Researcher: The target is a ParB/Sulfiredoxin domain-containing protein from a Betaproteobacteria bacterium, possibly just one domain of it.

Target sequence: MRLERIRCTDISPDPRGGRYQSQQSDALADSIRLHGVLRPVLLRASSDGYVIVHGERRWRAAQSLGLEAIPALIVQDFPRSA

Starting antibody Fv, heavy and light chains: VH: EVQLQESGPSLVKPSQTLSLTCSVTGDSVTTGYWNWIRKFPGNKLEYMGYINSIGRAFYNPSLESRISITRDTSKNQYYLQLNSVTTEDTATYFCARDDPNRPSQYWGQGTTLTVSS VL: QAVVTQESALTTSPGETVTLTCRSSTGAVTIGNPANWVQEKPDHLFTGLIGGTSNRYPGVPARFSGSLIGDKAALTITGAQTEDEAIYFCALRYGKLWVFGGGTKLTVL

Here is the predicted structure of the unmutated complex.
């Protein structure tokens, strides 16, 4: 697991993912505008790039605010269950 | 210090495939964004695409049917392939790297390719 | 496809402040369209100056600054020097795609 800054445009939503509210809170946007994204998002690397595992609201807010990249922890795909 | 050097043919005939190599020293092609850019006669620049740190490529939609960008991590090289070239593909081709982890932008010296019969 | 427009040529003198602009055909340039500025000197010598609209790369002289002015991205050279004579390209990002302007030839007399 490595901490890296990943371009927002290289991140994709999880195709199996849950609902995402299209509206973001003003507080989250204001925090990201002032401080950037402080807590890394969680990504898994795949053949299609990086898929968001955790932190979708932070990623989408950063993208809408025009941030080039965000801090991310990158993991392998989960092992299959036996 | 990251250094990039383009290599390949200087002349290609119409309908053939252009193949260029970017040789990288001072850093690994597995870190950052590795771009291809070309400069036409008349000084217009066109962004062609990139390959990222995990080997995924993005292509300018204007080239998407003809372009391929790949890499060889053991040789620390990445490649441009452009199929079905025409005289309009005559340009100087540059490889370039940027990295959001280490803000910088490095360019190669460019290689001029002419498409002519 | 978006078109990015720059002044074709500008002339300045040593010690003067000059501002180069970068306009998008799609509307106002915002932080959502990060601007990169690159300098070209003979013989195809490209040097990155500014990324992310306002972030000067390490080693770039402090006289170069990037910003948004009105609806455009801008590169300002405060106290131009004779070695700043070059062609300056901006590139605006639209998603994953960079679109270059036509370049501005800066002459320092």
């Amino acid at each position: 697991m490595r901490l890296e800054r990943i371009r927002c445009t290289d991140i994709s939503p999880d195709p199996r993912g849950g609902r995402y509210q299209s509206q973001q809170s003003d507080a989250l946007a204001d925090s990201i505008r002032l401080h950037g994204v402080l807590r890394p998002v969680l990504l898994r690397a795949s053949s299609d790039g990086y898929v968001i595992v955790h932190g979708e609201r932070r990623w989408r807010a950063a993208q809408s605010l025009g941030l080039e990249a965000i801090p991310a922890l990158i993991v392998q795909d989960f092992p299959r269950s036996a | 210090e990251v250094q990039l050097q383009e290599s390949g043919p200087s002349l290609v005939k119409p309908s053939q495939t252009l193949s260029l190599t970017c040789s990288v020293t001072g850093d690994s092609v597995t870190t950052g964004y590795w771009n291809w850019i070309r400069k036409f006669p008349g000084n217009k620049l066109e962004y062609m695409g990139y390959i990222n740190s995990i080997g995924r490529a993005f292509y300018n939609p204007s080239l998407e049917s003809r372009i391929s960008i790949t890499r060889d991590t053991s040789k620390n090289q990445y490649y441009l392939q452009l199929n079905s070239v025409t005289t309009e593909d005559t340009a100087t081709y540059f490889c370039a790297r940027d990295d959001p982890n280490r803000p910088s932008q490095y360019w190669g010296q460019g290689t001029t390719l002419t498409v002519s019969s | 496809q978006a078109v990015v427009t720059q002044e074709s040529a500008l002339t300045t003198s040593p010690g003067e402040t000059v501002t180069l602009t970068c306009r998008s055909s799609t509307g106002a340039v915002t932080i959502g369209n990060p601007a990169n500025w690159v300098q070209e000197k003979p013989d195809h010598l490209f040097t990155g100056l500014i990324g992310g609209t306002s972030n000067r790369y390490p080693g770039v002289p402090a006289r170069f600054s990037g910003s948004l002015i009105g609806d455009k991205a801008a590169l300002t050279i405060t106290g131009a020097q004779t070695e700043d004579e070059a062609i300056y390209f901006c590139a605006l990002r639209y998603g994953k795609l960079w679109v270059f302007g036509g370049g501005t030839k800066l002459t320092v007399l």

Where is the site?

Modeller: It spans the target's N-terminal strand, a short helix carrying Thr9 and Asp10, and the loops around Ser47 and Leu67. Numbering is sequential along each chain, with no antibody scheme. Every structure and outcome here is a computed prediction, not a measurement.

Researcher: Heavy Arg56, in CDR-H2, rests against target Asp48. Is binding preserved in the R56M mutant?

Modeller: Yes, predicted binding is essentially preserved, and the starting design stays. Methionine lies against target Ser47 instead, suggesting that this loop does not need a positive partner.

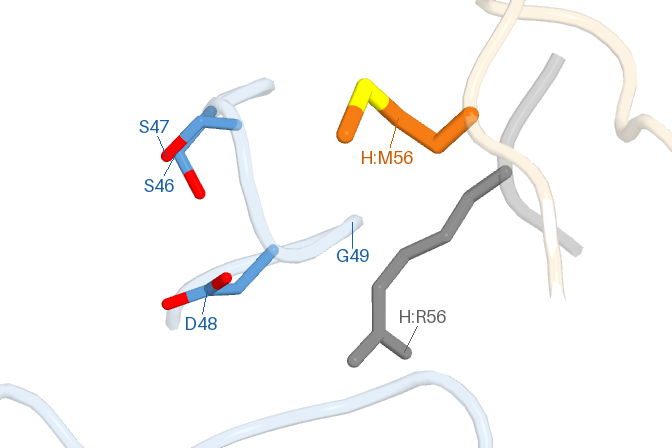
Heavy R56M beside target Ser47 and Asp48, with the old side chain gray, the new one orange and target residues blue. The close-ups each come from a single predicted structure, whose polar contacts are dashed; the discussion ignores those that don't recur across predictions.

Researcher: Heavy Tyr33, in CDR-H1, touches target Arg7 and Asp10, hydrogen-bonding to the former's backbone and to the latter. Could Y33I boost binding?

Modeller: No, it likely reduces binding sharply, and no reliable pose emerges. A short, branched side chain probably cannot replace the ring's broad contact.

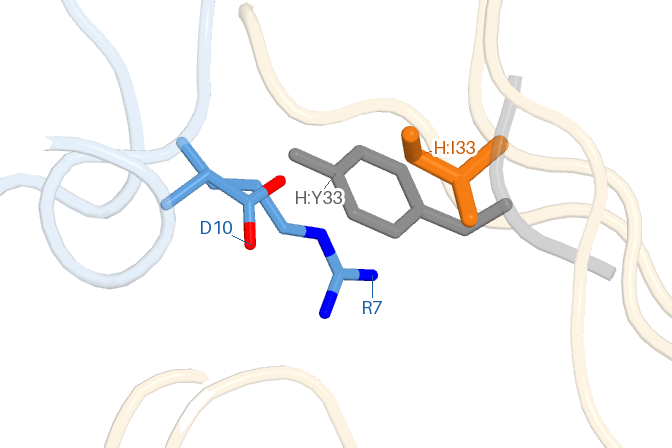
Heavy Y33I with target Arg7 and Asp10.

Researcher: What is the expected outcome of heavy Y33F, at that same tyrosine?

Modeller: Likely comparable to the starting design, which stays. The pose shifts: phenylalanine meets target Arg5, Arg7 and Ala69, and heavy Asn52 replaces heavy Ser53 in bonding to target Tyr50. Considering the isoleucine too, the ring seems to matter more than the hydroxyl.

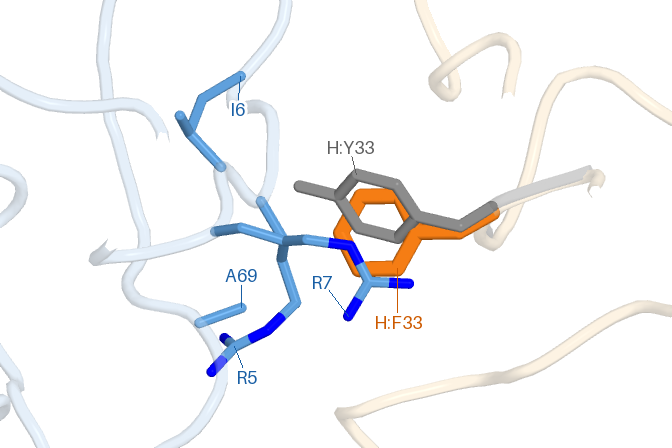
Heavy Y33F with target Arg5, Arg7 and Ala69, the old binder laid onto the new pose.

Researcher: Light Pro34, in CDR-L1, has no stable contact with the target. Does P34F strengthen the hold?

Modeller: Yes, it strengthens predicted binding, and this becomes the best design so far. Phenylalanine reaches target Leu67 and Glu68, probably covering surface that the compact proline leaves unused.

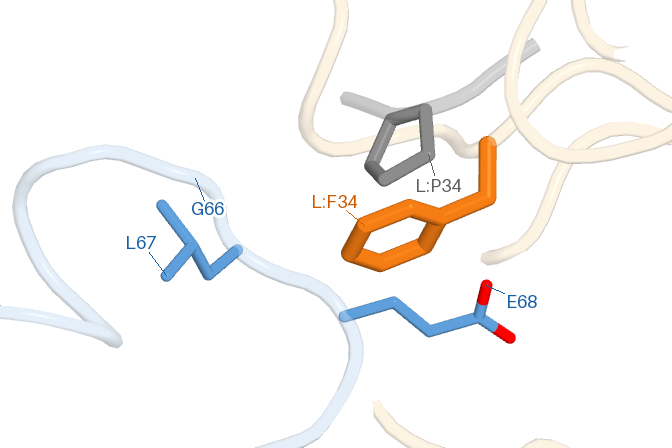
Light P34F beside target Gly66, Leu67 and Glu68.

Researcher: In that design, heavy Arg56 touches target Ser47 and hydrogen-bonds to its backbone. Does R56T give better affinity?

Modeller: Yes, better predicted affinity, so it joins P34F. Threonine settles against target Gly49. A small side chain may fit this turn comfortably, though the contacts alone do not explain the gain.

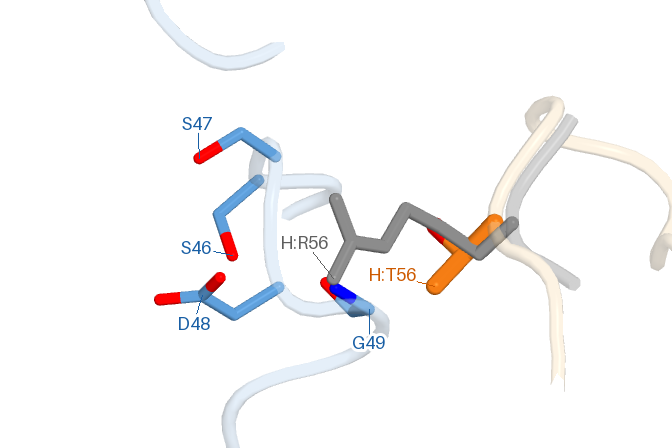
Heavy R56T beside the target loop from Ser46 to Gly49.

Researcher: Heavy Asp98, in CDR-H3, forms a salt bridge with target Arg7. Is binding preserved with D98S?

Modeller: No, predicted binding is greatly reduced, with no dependable pose. Serine is shorter and neutral, so it presumably leaves Arg7 without a countercharge it needs inside the interface.

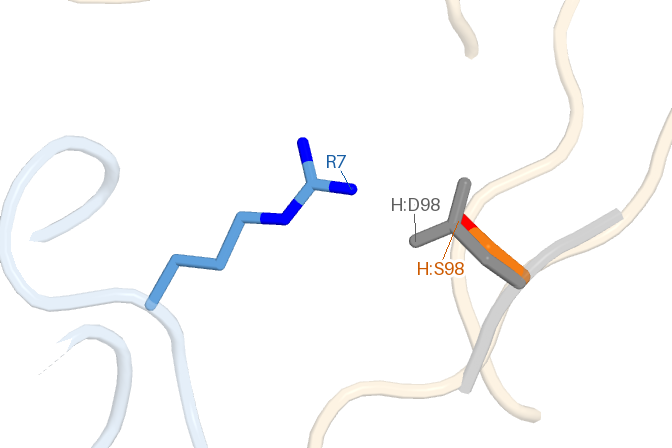
Heavy D98S with target Arg7, the mutant laid onto the earlier design's pose.

Researcher: Light Arg93, in CDR-L3, forms a salt bridge with target Glu68 and a hydrogen bond with Thr9, and touches the like-charged Arg7. Could R93D boost binding?

Modeller: No, it likely reduces binding severely, and the model cannot place the antibody with confidence. Aspartate might seem to suit Arg7, but it gives up the bridge and probably repels Glu68.

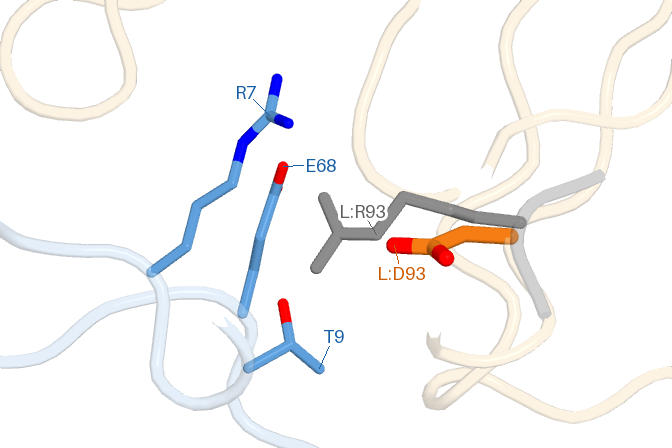
Light R93D with target Arg7, Thr9 and Glu68, the mutant laid onto the earlier design's pose.

Researcher: Heavy Ser53, in CDR-H2, hydrogen-bonds to target Tyr50. What is expected of S53T?

Modeller: Likely much impaired relative to the best design so far. The bond survives and contacts appear elsewhere, but heavy Tyr50 and Asn52 lose contacts with target Asp10. The added methyl may push the loop out of position.

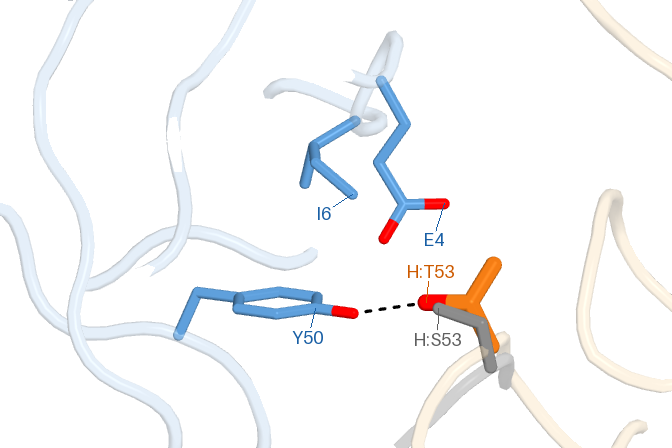
Heavy S53T with target Glu4, Ile6 and Tyr50.

Researcher: Does heavy S53R, replacing that same serine, strengthen the hold?

Modeller: No, predicted binding gets far weaker. Arginine gains a salt bridge with target Glu4, but the bond to target Tyr50 goes, as does heavy Tyr33's bond to the target Arg7 backbone. The new charge pair apparently cannot pay for the bulk.

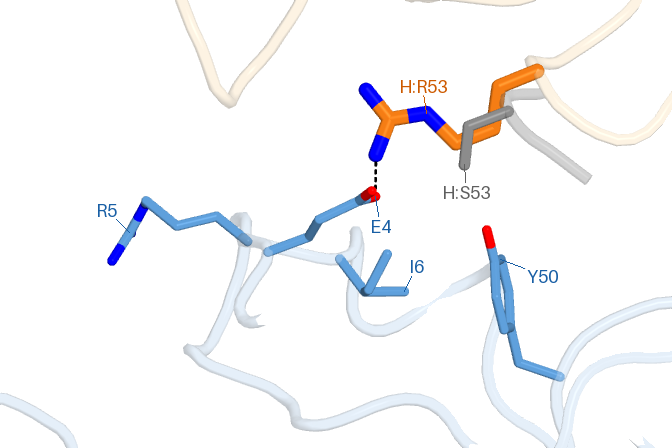
Heavy S53R with target Glu4, Arg5, Ile6 and Tyr50.

Researcher: Heavy Pro100, in CDR-H3, leans against target Arg5. Does P100Y give better affinity?

Modeller: Yes, better modelled affinity, and it is carried forward with P34F/R56T. Tyrosine lies against target Arg7, Glu68 and Ala69 and hydrogen-bonds to Arg7 and Glu68, while its backbone bonds to Arg5. The backbones of heavy Thr30 and Gly32 also gain bonds to target Arg2 and Glu4. A large ring with a polar tip probably suits this charged patch, and removing proline frees a backbone NH.

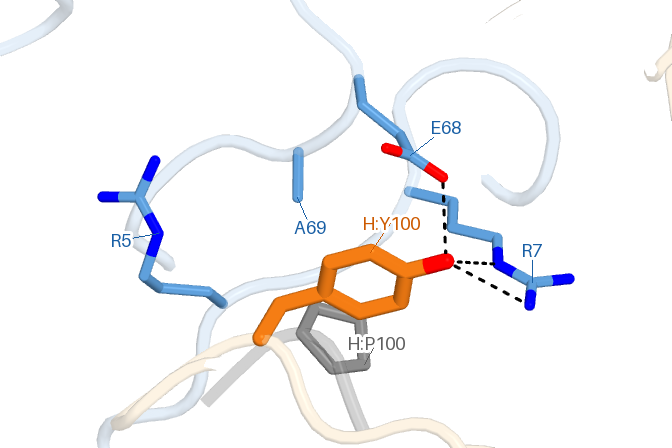
Heavy P100Y with target Arg5, Arg7, Glu68 and Ala69.

Researcher: Light Ile31, in CDR-L1, sits against target Gly66. Is binding preserved with I31R?

Modeller: Yes, essentially preserved in the prediction, so isoleucine stays. Arginine only grazes target Leu65 and Gly66, suggesting a tolerant edge position.

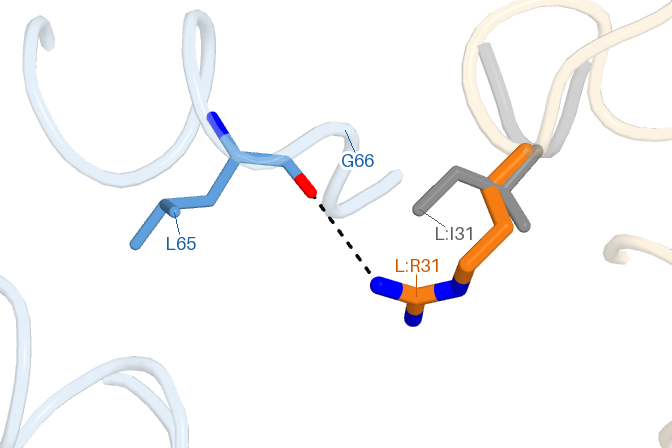
Light I31R beside target Leu65 and Gly66.

Researcher: Light Arg93 still bridges to target Glu68, bonds to Thr9 and touches Arg7. Could R93W boost binding?

Modeller: No, it likely reduces binding greatly. Tryptophan keeps contact with Arg7 and a bond to Thr9, but the salt bridge disappears and CDR-H2 loses contacts with target Asp10 and Tyr50. A large surface seems a poor substitute for the charge.

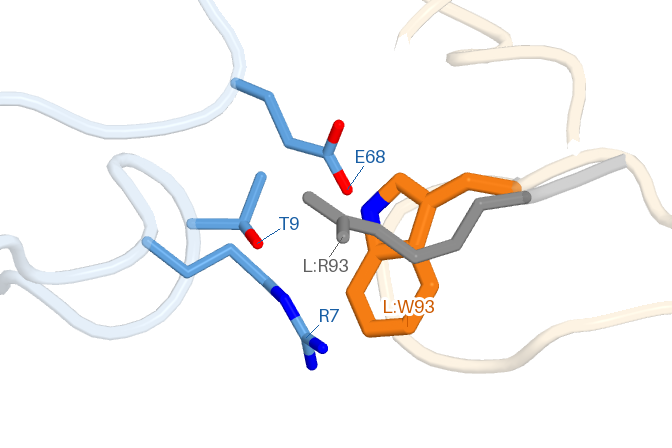
Light R93W with target Arg7, Thr9 and Glu68.

Researcher: And what is expected of light R93Y, replacing the same bridging arginine?

Modeller: Likely far weaker than the best design so far. Tyrosine bonds to target Thr9 but leaves Arg7 and Glu68. Aspartate, tryptophan and tyrosine all remove the positive partner for Glu68, which is plausibly their shared cost.

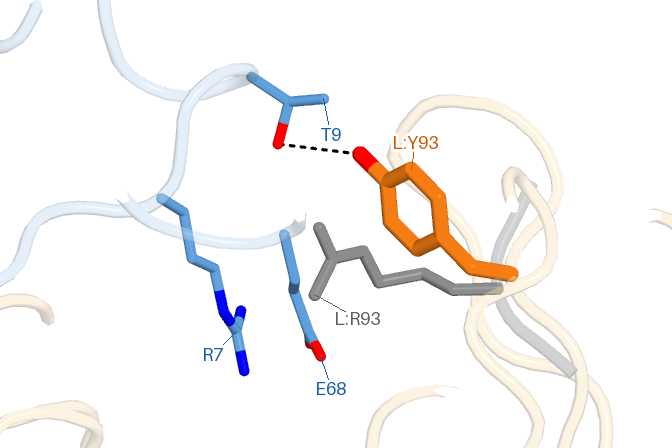
Light R93Y with target Arg7, Thr9 and Glu68.

Researcher: Heavy Ser53 now hydrogen-bonds to target Glu4 and Tyr50, reaching the latter through its backbone too. Does S53G strengthen the hold?

Modeller: No, predicted binding stays roughly where it was, and serine is kept. Glycine just brushes target Tyr50, while heavy Thr31 picks up contact with Glu4. Smallness appears to count for more here than the serine's bonds.

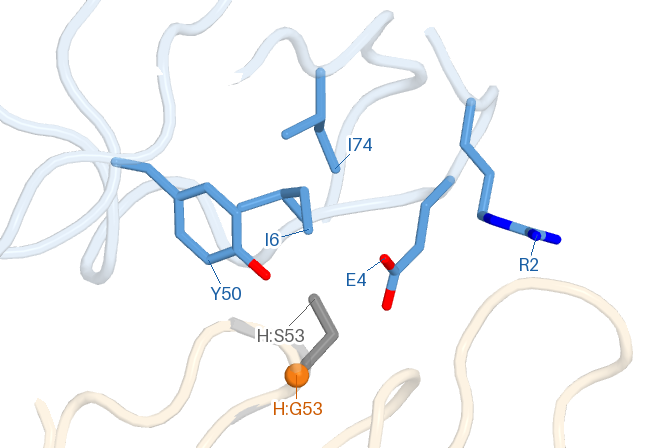
Heavy S53G with target Glu4, Tyr50 and nearby strand residues.

Researcher: Light Trp98, in CDR-L3, makes only glancing contact with target Arg7 and Glu68. Does W98Q give better affinity?

Modeller: No, about equal predicted affinity, so tryptophan remains. Glutamine has no lasting contact with the target, and there is probably little to lose.

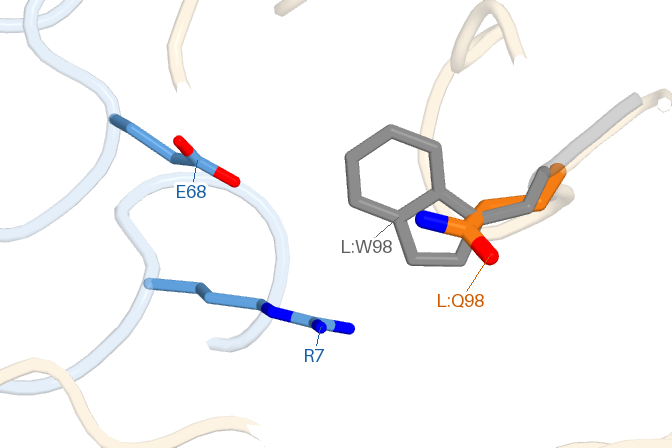
Light W98Q with target Arg7 and Glu68.

Researcher: Heavy Thr56 rests against target Gly49. Is binding preserved with T56R, which restores the original residue?

Modeller: Yes, predicted binding is essentially preserved, and threonine stays. Arginine touches target Ser47 and bonds to the backbones of Ser46 and Ser47. Threonine's earlier advantage does not show with P100Y present, so it may depend on the surrounding design.

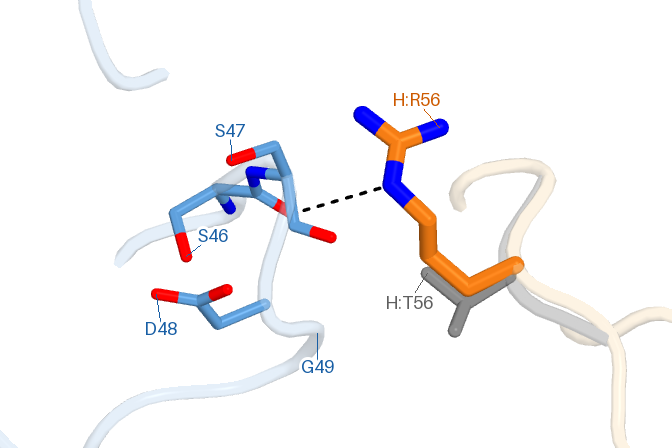
Heavy T56R beside the target loop from Ser46 to Gly49.

Researcher: Light Lys96, in CDR-L3, lies against target Thr9. Could K96Y boost binding?

Modeller: No, it likely reduces binding sharply. Tyrosine finds no stable target contact, and CDR-H2 loses contacts with target Asp10 and Tyr50. Lysine's flexibility or its charge may matter, but this mutant cannot separate them.

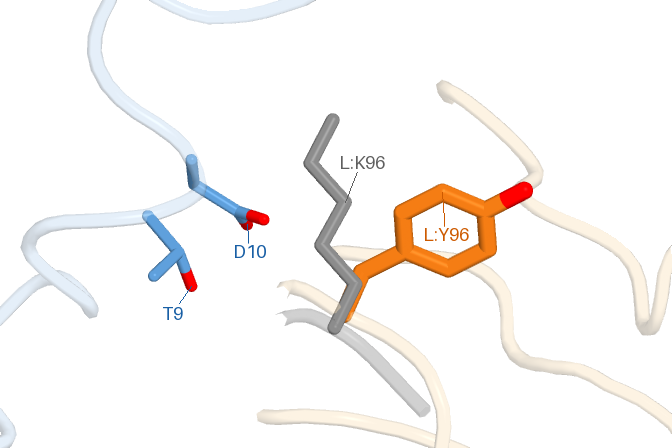
Light K96Y with target Thr9 and Asp10.

Researcher: What is expected when heavy Ser53, bonded to target Glu4 and Tyr50, takes the replacement S53N?

Modeller: Likely much impaired against the best design so far. Asparagine bonds to both partners, yet heavy Tyr50 loses its packing with target Asp10, and heavy Asn52 with target Tyr50. Like threonine and arginine, it seems too large for the space.

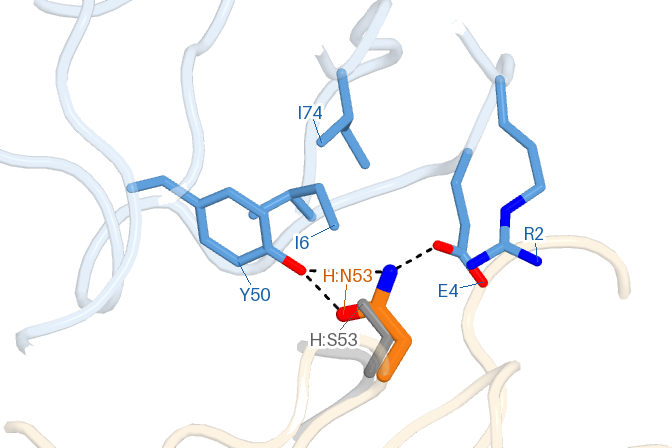
Heavy S53N with target Glu4, Tyr50 and nearby strand residues.

Researcher: Which design is best overall?

Modeller: The one with light P34F and heavy R56T/P100Y. Its predicted binding is far better than the starting design's, and its interface is modelled with confidence.

Final sequences: VH: EVQLQESGPSLVKPSQTLSLTCSVTGDSVTTGYWNWIRKFPGNKLEYMGYINSIGTAFYNPSLESRISITRDTSKNQYYLQLNSVTTEDTATYFCARDDYNRPSQYWGQGTTLTVSS VL: QAVVTQESALTTSPGETVTLTCRSSTGAVTIGNFANWVQEKPDHLFTGLIGGTSNRYPGVPARFSGSLIGDKAALTITGAQTEDEAIYFCALRYGKLWVFGGGTKLTVL

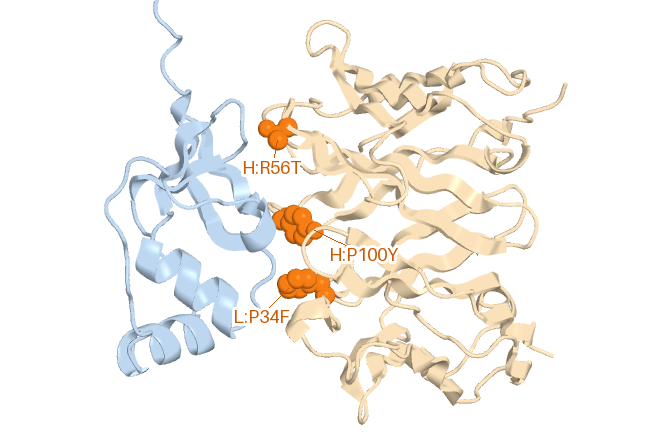
The whole final complex, with the target pale blue, the binder pale orange and side chains that differ from the start as orange spheres.

Researcher: What does this target want from a binder?

Modeller: The predictions favor complementary charges at the center: heavy Asp98 for target Arg7, and light Arg93 for target Glu68. Around them they favor aromatic rings, with heavy Tyr33 by target Arg7 and Asp10, heavy Tyr100 across Arg7, Glu68 and Ala69, and light Phe34 against Leu67 and Glu68. Heavy position 53 does best with serine or glycine, and light position 96 prefers lysine to tyrosine beside target Thr9. Heavy position 56 and light positions 31 and 98 look more forgiving.

They argue against breaking either salt bridge, losing the ring at heavy position 33, or enlarging heavy Ser53, even when the larger residue offers an attractive new contact.